# Minibinder variants against ribosomal protein uL11

The binder covered two neighbouring surfaces of large ribosomal subunit protein uL11 from Ureaplasma parvum serovar 3. One was a sheet with exposed valines and isoleucines bordered by lysines, and the other was a helical face with mixed nonpolar and charged side chains.

Target sequence: MAPKKKEVTRIAKLNLIGGQAKPGPALASVGINMAEFTKSFNDKTKDQNGKVIPVIITAYKDKSFDYVIKTTPVTFLLKDIAKIKSGAKDPKKQTVATISKEQALEIARYKLIDMTAYDEEAALRMIAGSAKQMGIVIEGVSAYKEKKGN

Starting minibinder, 93 residues: MELYIAIEYTEKEGAEPLFATKDEEQIKSVVEDLKDQNPDAKVFYRKIVAKSMDDLVDKIFDLAEDLRDEGYKGIGNEEVETMYLIFEIAIRN

Computed backbone of the complex, before any changes:
């Protein structure tokens, strides 16, 4: 018999300090294994020590959890790696930068792959979709198919 | 695969994807819990059907555009990234 789906007891939105989360009243109220959460969060956010990081925590009945952190937007990372200050004024007519597939993978591994089953091609297409909206082309990666013009 | 995503909306904060699941009864329960937690927000869910992780990318961008067309503000790349991450959690669970 397959494992039963975990029962969600709470969805909590918190602002935590990168690298410095510790057990306390805010985490206690969520109803999760605080030692496991703080270790995982601090390891994941150690390069963002001291920054305020918004987090969405899903708590389950057995005290386990899943979480998503809201860190540096992909658009900012794309500008930084492409060495541009702004995206295209009209992305449909203008390409302002091209980056390599390897550069896009670096962003994807940082932002999108970390917490779940690895799917490198889907993650790359998510990055390419954000890049397309800025006028950035990623070599060898197809962006999403536009549903309507813009 | 059939996926359901809960979205919380206020005019101040815009649209915020918070949770996803493969189970429609679970998303309904979560939506009601979120309404109780934040009575000033509009809380709702949407269904998508994705054939694969690759197809999921197309469906996420389609969903974002549909929500923008319906008048929901605040659906940018950050929200799309959040959708991707919570859908991956739903698929894993």
């Amino acid at each position: 018999m397959a494992p039963k789906k975990k029962e969600v007891t709470r969805i909590a939105k918190l602002n935590l300090i990168g690298g410095q989360a510790k057990p306390g009243p805010a985490l206690a109220s969520v109803g999760i294994n605080m030692a496991e959460f703080t270790k995982s969060f601090n390891d994941k956010t150690k390069d963002q020590n001291g920054k305020v990081i918004p987090v969405i925590i899903t708590a389950y009945k057995d005290k386990s959890f899943d979480y998503v952190i809201k860190t540096t937007p992909v658009t900012f990372l794309l500008k930084d790696i492409a060495k541009i200050k702004s995206g295209a004024k009209d992305p449909k007519k203008q390409t302002v930068a091209t980056i390599s597939k390897e550069q896009a993978l670096e962003i994807a591994r940082y932002k999108l792959i970390d917490m779940t089953a690895y799917d490198e091609e889907a993650a790359l297409r998510m990055i390419a979709g954000s890049a397309k909206q800025m006028g950035i082309v990623i070599e060898g990666v197809s962006a999403y198919k536009e549903k309507k013009g813009n | 695969m059939e996926l359901y995503i809960a979205i919380e909306y206020t005019e101040k904060e815009g649209a915020e994807p918070l949770f996803a699941t493969k189970d429609e009864e679970q998303i309904k329960s979560v939506v009601e819990d979120l309404k109780d937690q934040n009575p000033d927000a509009k809380v709702f869910y949407r269904k998508i059907v994705a054939k694969s992780m690759d197809d999921l990318v197309d469906k996420i961008f389609d969903l974002a555009e549909d929500l923008r067309d319906e008048g929901y503000k605040g659906i940018g790349n950050e929200e799309v990234e959040t959708m991707y991450l919570i859908f991956e959690i739903a698929i894993r669970n």

At the start, the binder's strand 2 and helix 1 lay against the target's sheet, its helix 2 ran along the helical face, and its helix 3 reached both. All structures here were computer models, and the effects on binding were predicted from them rather than measured. Each trial altered the best design so far, and changes were carried forward only where stated.

## Strand 2 and the surroundings of the target's sheet

In trial 1, under P17I, the predicted interface became weaker. Binder Pro17, in strand 2, only grazed target Ile56, and isoleucine did no more. Its neighbours lost contacts, binder Glu16 with target Lys70 and binder Leu18 with target Ile56. Proline's rigid backbone may have helped position the strand.

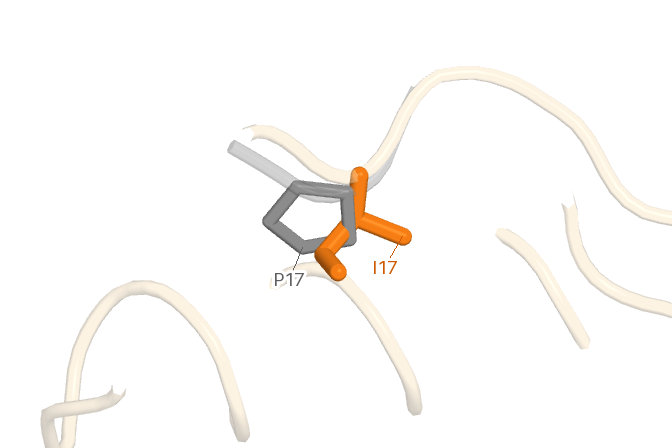
P17I, with no target residue near enough to draw; close-ups show the old side chain in gray, the new one in orange and target residues in blue. Here and below, any dashes link polar atoms that lie close in one sampled model; the text counts only contacts that most of the models share.

Trial 2 set Q37V with L85W against the best design so far, and the variant was predicted to bind more weakly. In binder helix 1, valine lost the faint contact of Gln37 with target Ile11. In helix 3, tryptophan kept the hold of Leu85 on target Val68 and Leu112 and extended it to Lys111 and Tyr118. The ring may have crowded this junction, but either change could have caused the loss.

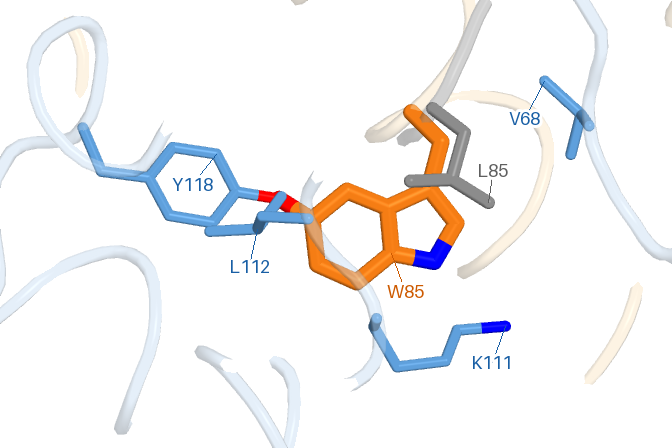
L85W among target Val68, Lys111, Leu112 and Tyr118.

The F19W variant, built in trial 3, was modelled as neither stronger nor weaker. Binder Phe19, in strand 2, rested on target Val8, Ile11 and Thr58. Tryptophan covered the same patch and added a hydrogen bond to target Tyr60, without net benefit. Either aromatic ring appeared to suit this part of the sheet.

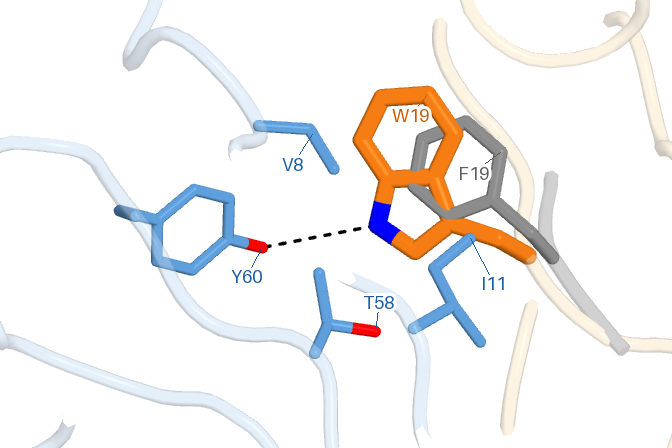
F19W with target Val8, Ile11, Thr58 and Tyr60.

For D23E in trial 4, the prediction was that binding stayed about the same. Binder Asp23, in a loop, formed a salt bridge with target Lys5. The longer glutamate still touched that lysine but lost the bridge, suggesting that this pairing between loops contributed little.

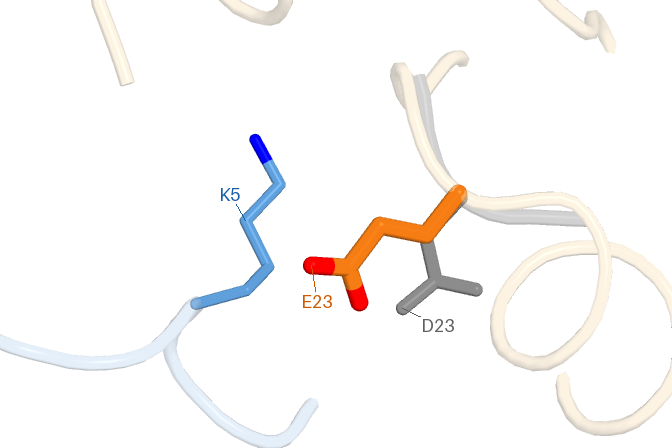
D23E beside target Lys5.

## The target's helical face

In trial 5, the Y84F variant roughly kept its predicted affinity. Binder Tyr84, in helix 3, lay against target Ala122 and Met126. Phenylalanine retained Met126 and exchanged Ala122 for target Tyr118, with which it also made a backbone hydrogen bond. The hydroxyl therefore seemed dispensable.

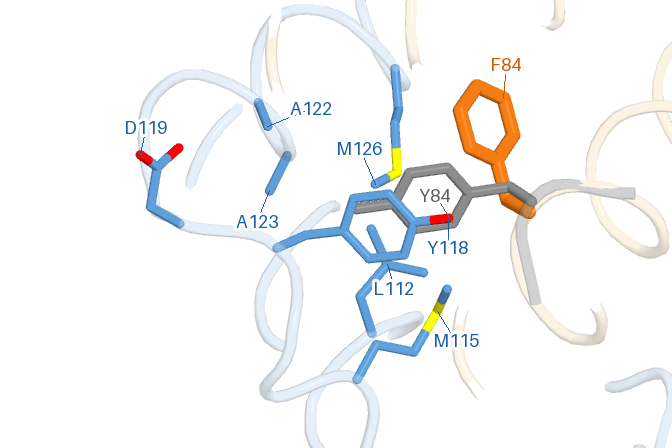
Y84F with target Leu112, Met115, Tyr118, Asp119, Ala122, Ala123 and Met126.

Under E81D in trial 6, the computed interface became neither stronger nor weaker. Binder Glu81, in helix 3, touched target Val74 and Leu112 and formed a salt bridge with Lys111. The shorter aspartate kept only a packing contact with that lysine. New contacts elsewhere, including a hydrogen bond from binder Asn77 to target Ser130, may have compensated.

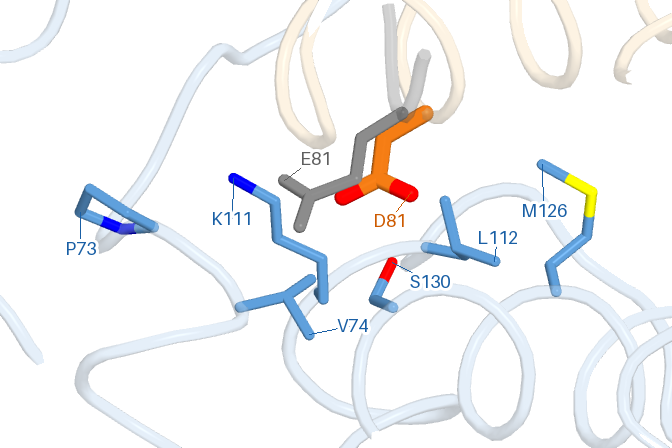
E81D with target Pro73, Val74, Lys111, Leu112, Met126 and Ser130.

Trial 7 compared M53F plus R92K with the best design so far, and the two were predicted to bind about equally. In binder helix 2, Met53 had touched target Asp119, whereas phenylalanine met Ala117. In helix 3, lysine gave up the salt bridge from Arg92 to target Asp66 and merely brushed target Thr116 and Ala117. Neither original contact looked essential, although opposing effects could have cancelled.

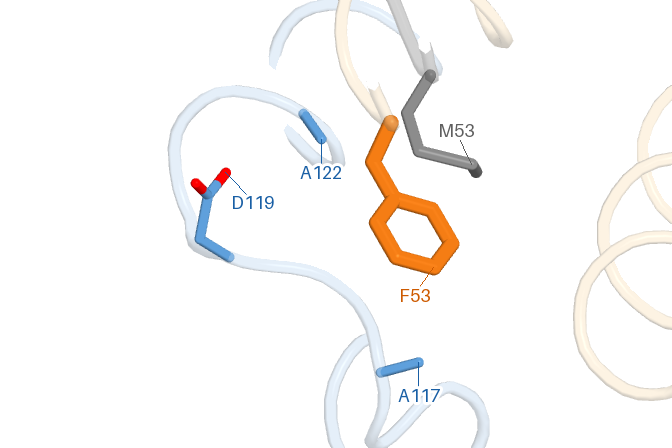
M53F near target Ala117, Asp119 and Ala122.

The variant built in trial 8 carried V57W and R92Y, and it was predicted to be a far weaker binder. Binder Val57, in helix 2, had nestled among target Ala122, Arg125 and Met126, while binder Arg92 paired with target Asp66. The variant could not be placed reliably on the target, so its contacts were unknown. Tryptophan was plausibly too large for the space that valine filled, but neither change was tested alone.

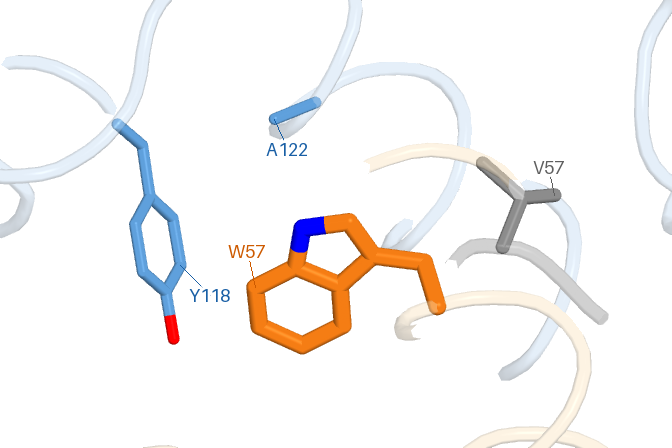
V57W, with the old binder laid onto the new pose and target Tyr118 and Ala122 drawn.

## Binder helices over the target's sheet

For Q37L in trial 9, the prediction was that binding weakened. Like valine earlier, leucine lost the light touch of binder Gln37 on target Ile11, and nearby binder Leu34 also came away from Ile11. Both variants with a nonpolar residue here fared worse, which suggested a role for glutamine's polar amide, though only this trial isolated the position.

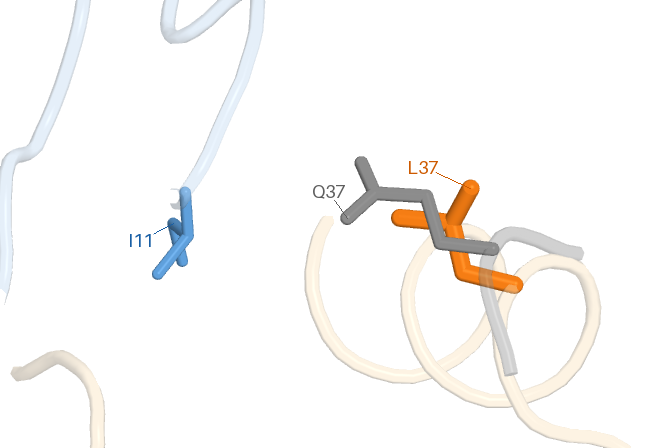
Q37L near target Ile11.

In trial 10, the I86L variant gained slightly in predicted affinity and became the best design so far. Binder Ile86, in helix 3, had scarcely reached target Val68, whereas leucine settled against it. The two side chains are the same size, but leucine branches farther from the backbone, which probably brought its methyl groups closer to the valine.

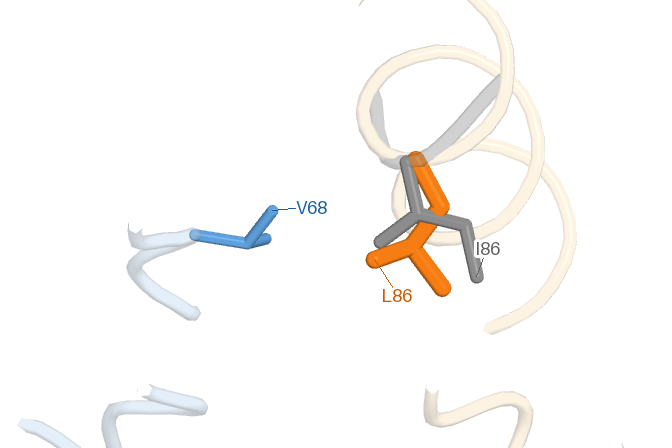
I86L beside target Val68.

## Along binder helix 2

Under D66E in trial 11, the modelled interface stayed about as strong. Binder Asp66 had only marginal contact with target Lys147 by this point, and glutamate found no lasting partner. Salt bridges rearranged along helix 2 without net effect, as might be expected when a peripheral residue keeps its charge.

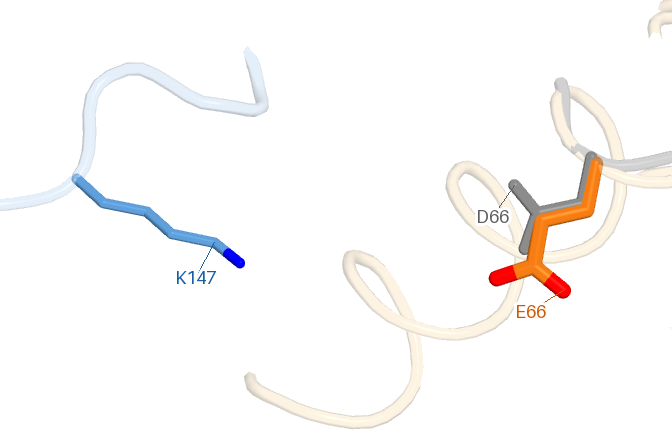
Binder change D66E near target Lys147.

Trial 12 set D54V with E88L against the best design so far, and the variant was predicted to bind more tightly. Both changes were carried forward. Binder Asp54 had engaged target Arg125 through packing, a salt bridge and a backbone hydrogen bond. Valine gave up the polar bonds but lay against target Glu121, Ala122 and Arg125.

In helix 3, binder Glu88 had skimmed target Leu112, Asp114 and Tyr118, and leucine made similarly light contact with Leu112 and Ala117. Each change removed a negative charge near an acidic target residue, so reduced repulsion may have helped, but this trial could not divide the credit.

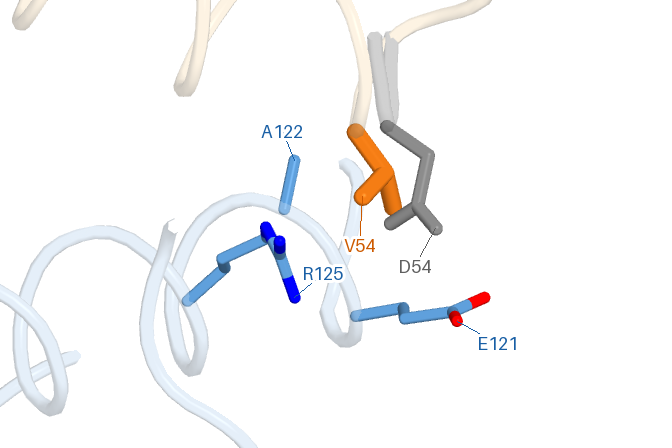
D54V with target Glu121, Ala122 and Arg125.

## Around target Ile56 and Lys70

The variant built in trial 13 combined E78Y and T82M, both in helix 3, and was computed to be the weaker binder. Binder Glu78 had rested on target Pro73. Tyrosine kept that contact, leaned on target Lys70 and hydrogen-bonded to the backbone of Lys70 and Thr71. Binder Thr82 had lightly touched target Ile56, Val68 and Lys70, and methionine pressed more closely on the last two. These added contacts did not explain the result, although salt bridges to target Lys5 and Lys147 were lost elsewhere.

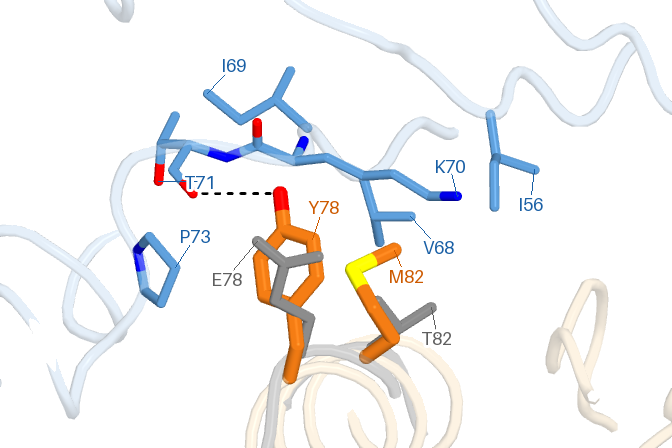
E78Y and T82M with target Ile56, Val68, Ile69, Lys70, Thr71 and Pro73.

For L18F in trial 14, the expected effect was weaker binding. Binder Leu18, in strand 2, sat against target Lys13 and Ile56, and phenylalanine reached Ile11 as well. However, binder Leu34 lost target Ile11 and binder Asp23 lost target Lys5. The larger ring may have shifted the way the binder sat on the sheet.

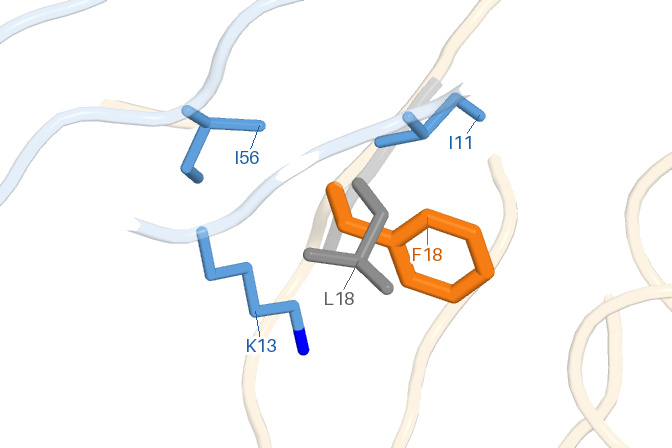
L18F with target Ile11, Lys13 and Ile56.

## Target Arg125 and the target's first strand

In trial 15, the V54D variant lost a little predicted affinity, so binder Val54 stayed. Aspartate restored the salt bridge and backbone hydrogen bond to target Arg125 but gave up contact with Glu121 and Ala122. Because binder Leu88 remained, this trial isolated position 54. Valine's broader packing and lack of charge appeared to be worth slightly more than the polar bonds.

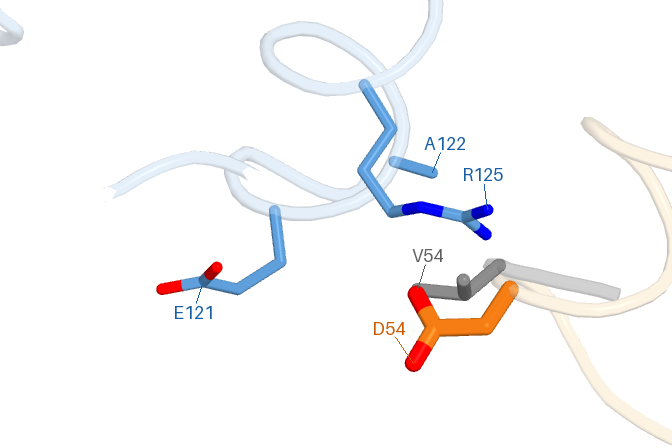
V54D with target Glu121, Ala122 and Arg125.

Under D33I in trial 16, the predicted interface became slightly stronger, and the change was kept. Binder Asp33, in helix 1, had no consistent partner, whereas isoleucine lay on target Val8 and Thr9. Nearby, binder Val30 reached target Ile11, and binder Gln37 hydrogen-bonded to that residue's backbone. Isoleucine probably extended the nonpolar face that helix 1 presented to the strand.

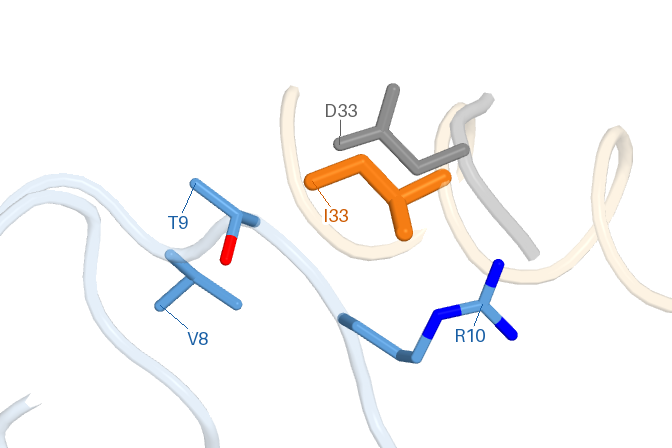
D33I with target Val8, Thr9 and Arg10.

## The whole interface

The best design overall came from trial 16 and carried D33I, D54V, I86L and E88L. It was predicted to bind far better than the start, and its interface was modelled with confidence.

Final sequence: MELYIAIEYTEKEGAEPLFATKDEEQIKSVVEILKDQNPDAKVFYRKIVAKSMVDLVDKIFDLAEDLRDEGYKGIGNEEVETMYLLFLIAIRN

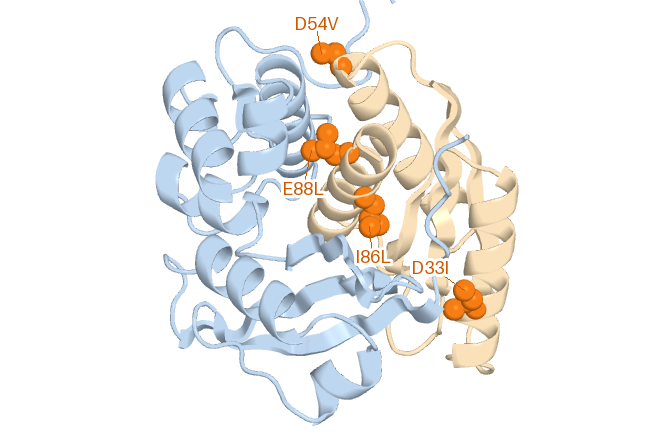
The final complex, with the target in pale blue, the binder in pale orange and side chains that differ from the start as orange spheres.

On the target's sheet, the predictions favored nonpolar cover for Val8, Ile11, Ile56 and Val68. The binder supplied it with Leu18, an aromatic ring at position 19, Val30, Ile33 and Leu34 in helix 1, and Leu85 and Leu86 in helix 3. Binder Gln37 added a polar link to the target's backbone.

On the helical face, the favored design set the compact binder residues Val54 and Val57 against target Ala122 and Arg125, aromatic rings at binder positions 61 and 84 against target Met126, and uncharged binder Leu88 beside target Asp114. Acidic binder residues paired with the surrounding lysines, though several of these salt bridges could be lost at little predicted cost.

The predictions disfavored isoleucine at binder position 17, phenylalanine at 18 and leucine at 37. They also went against the pairs that introduced bulky residues: Q37V with L85W, E78Y with T82M, and above all V57W with R92Y. Overall, they favored modest aliphatic side chains fitted to the target's surface over larger rings, even where those rings made more contacts.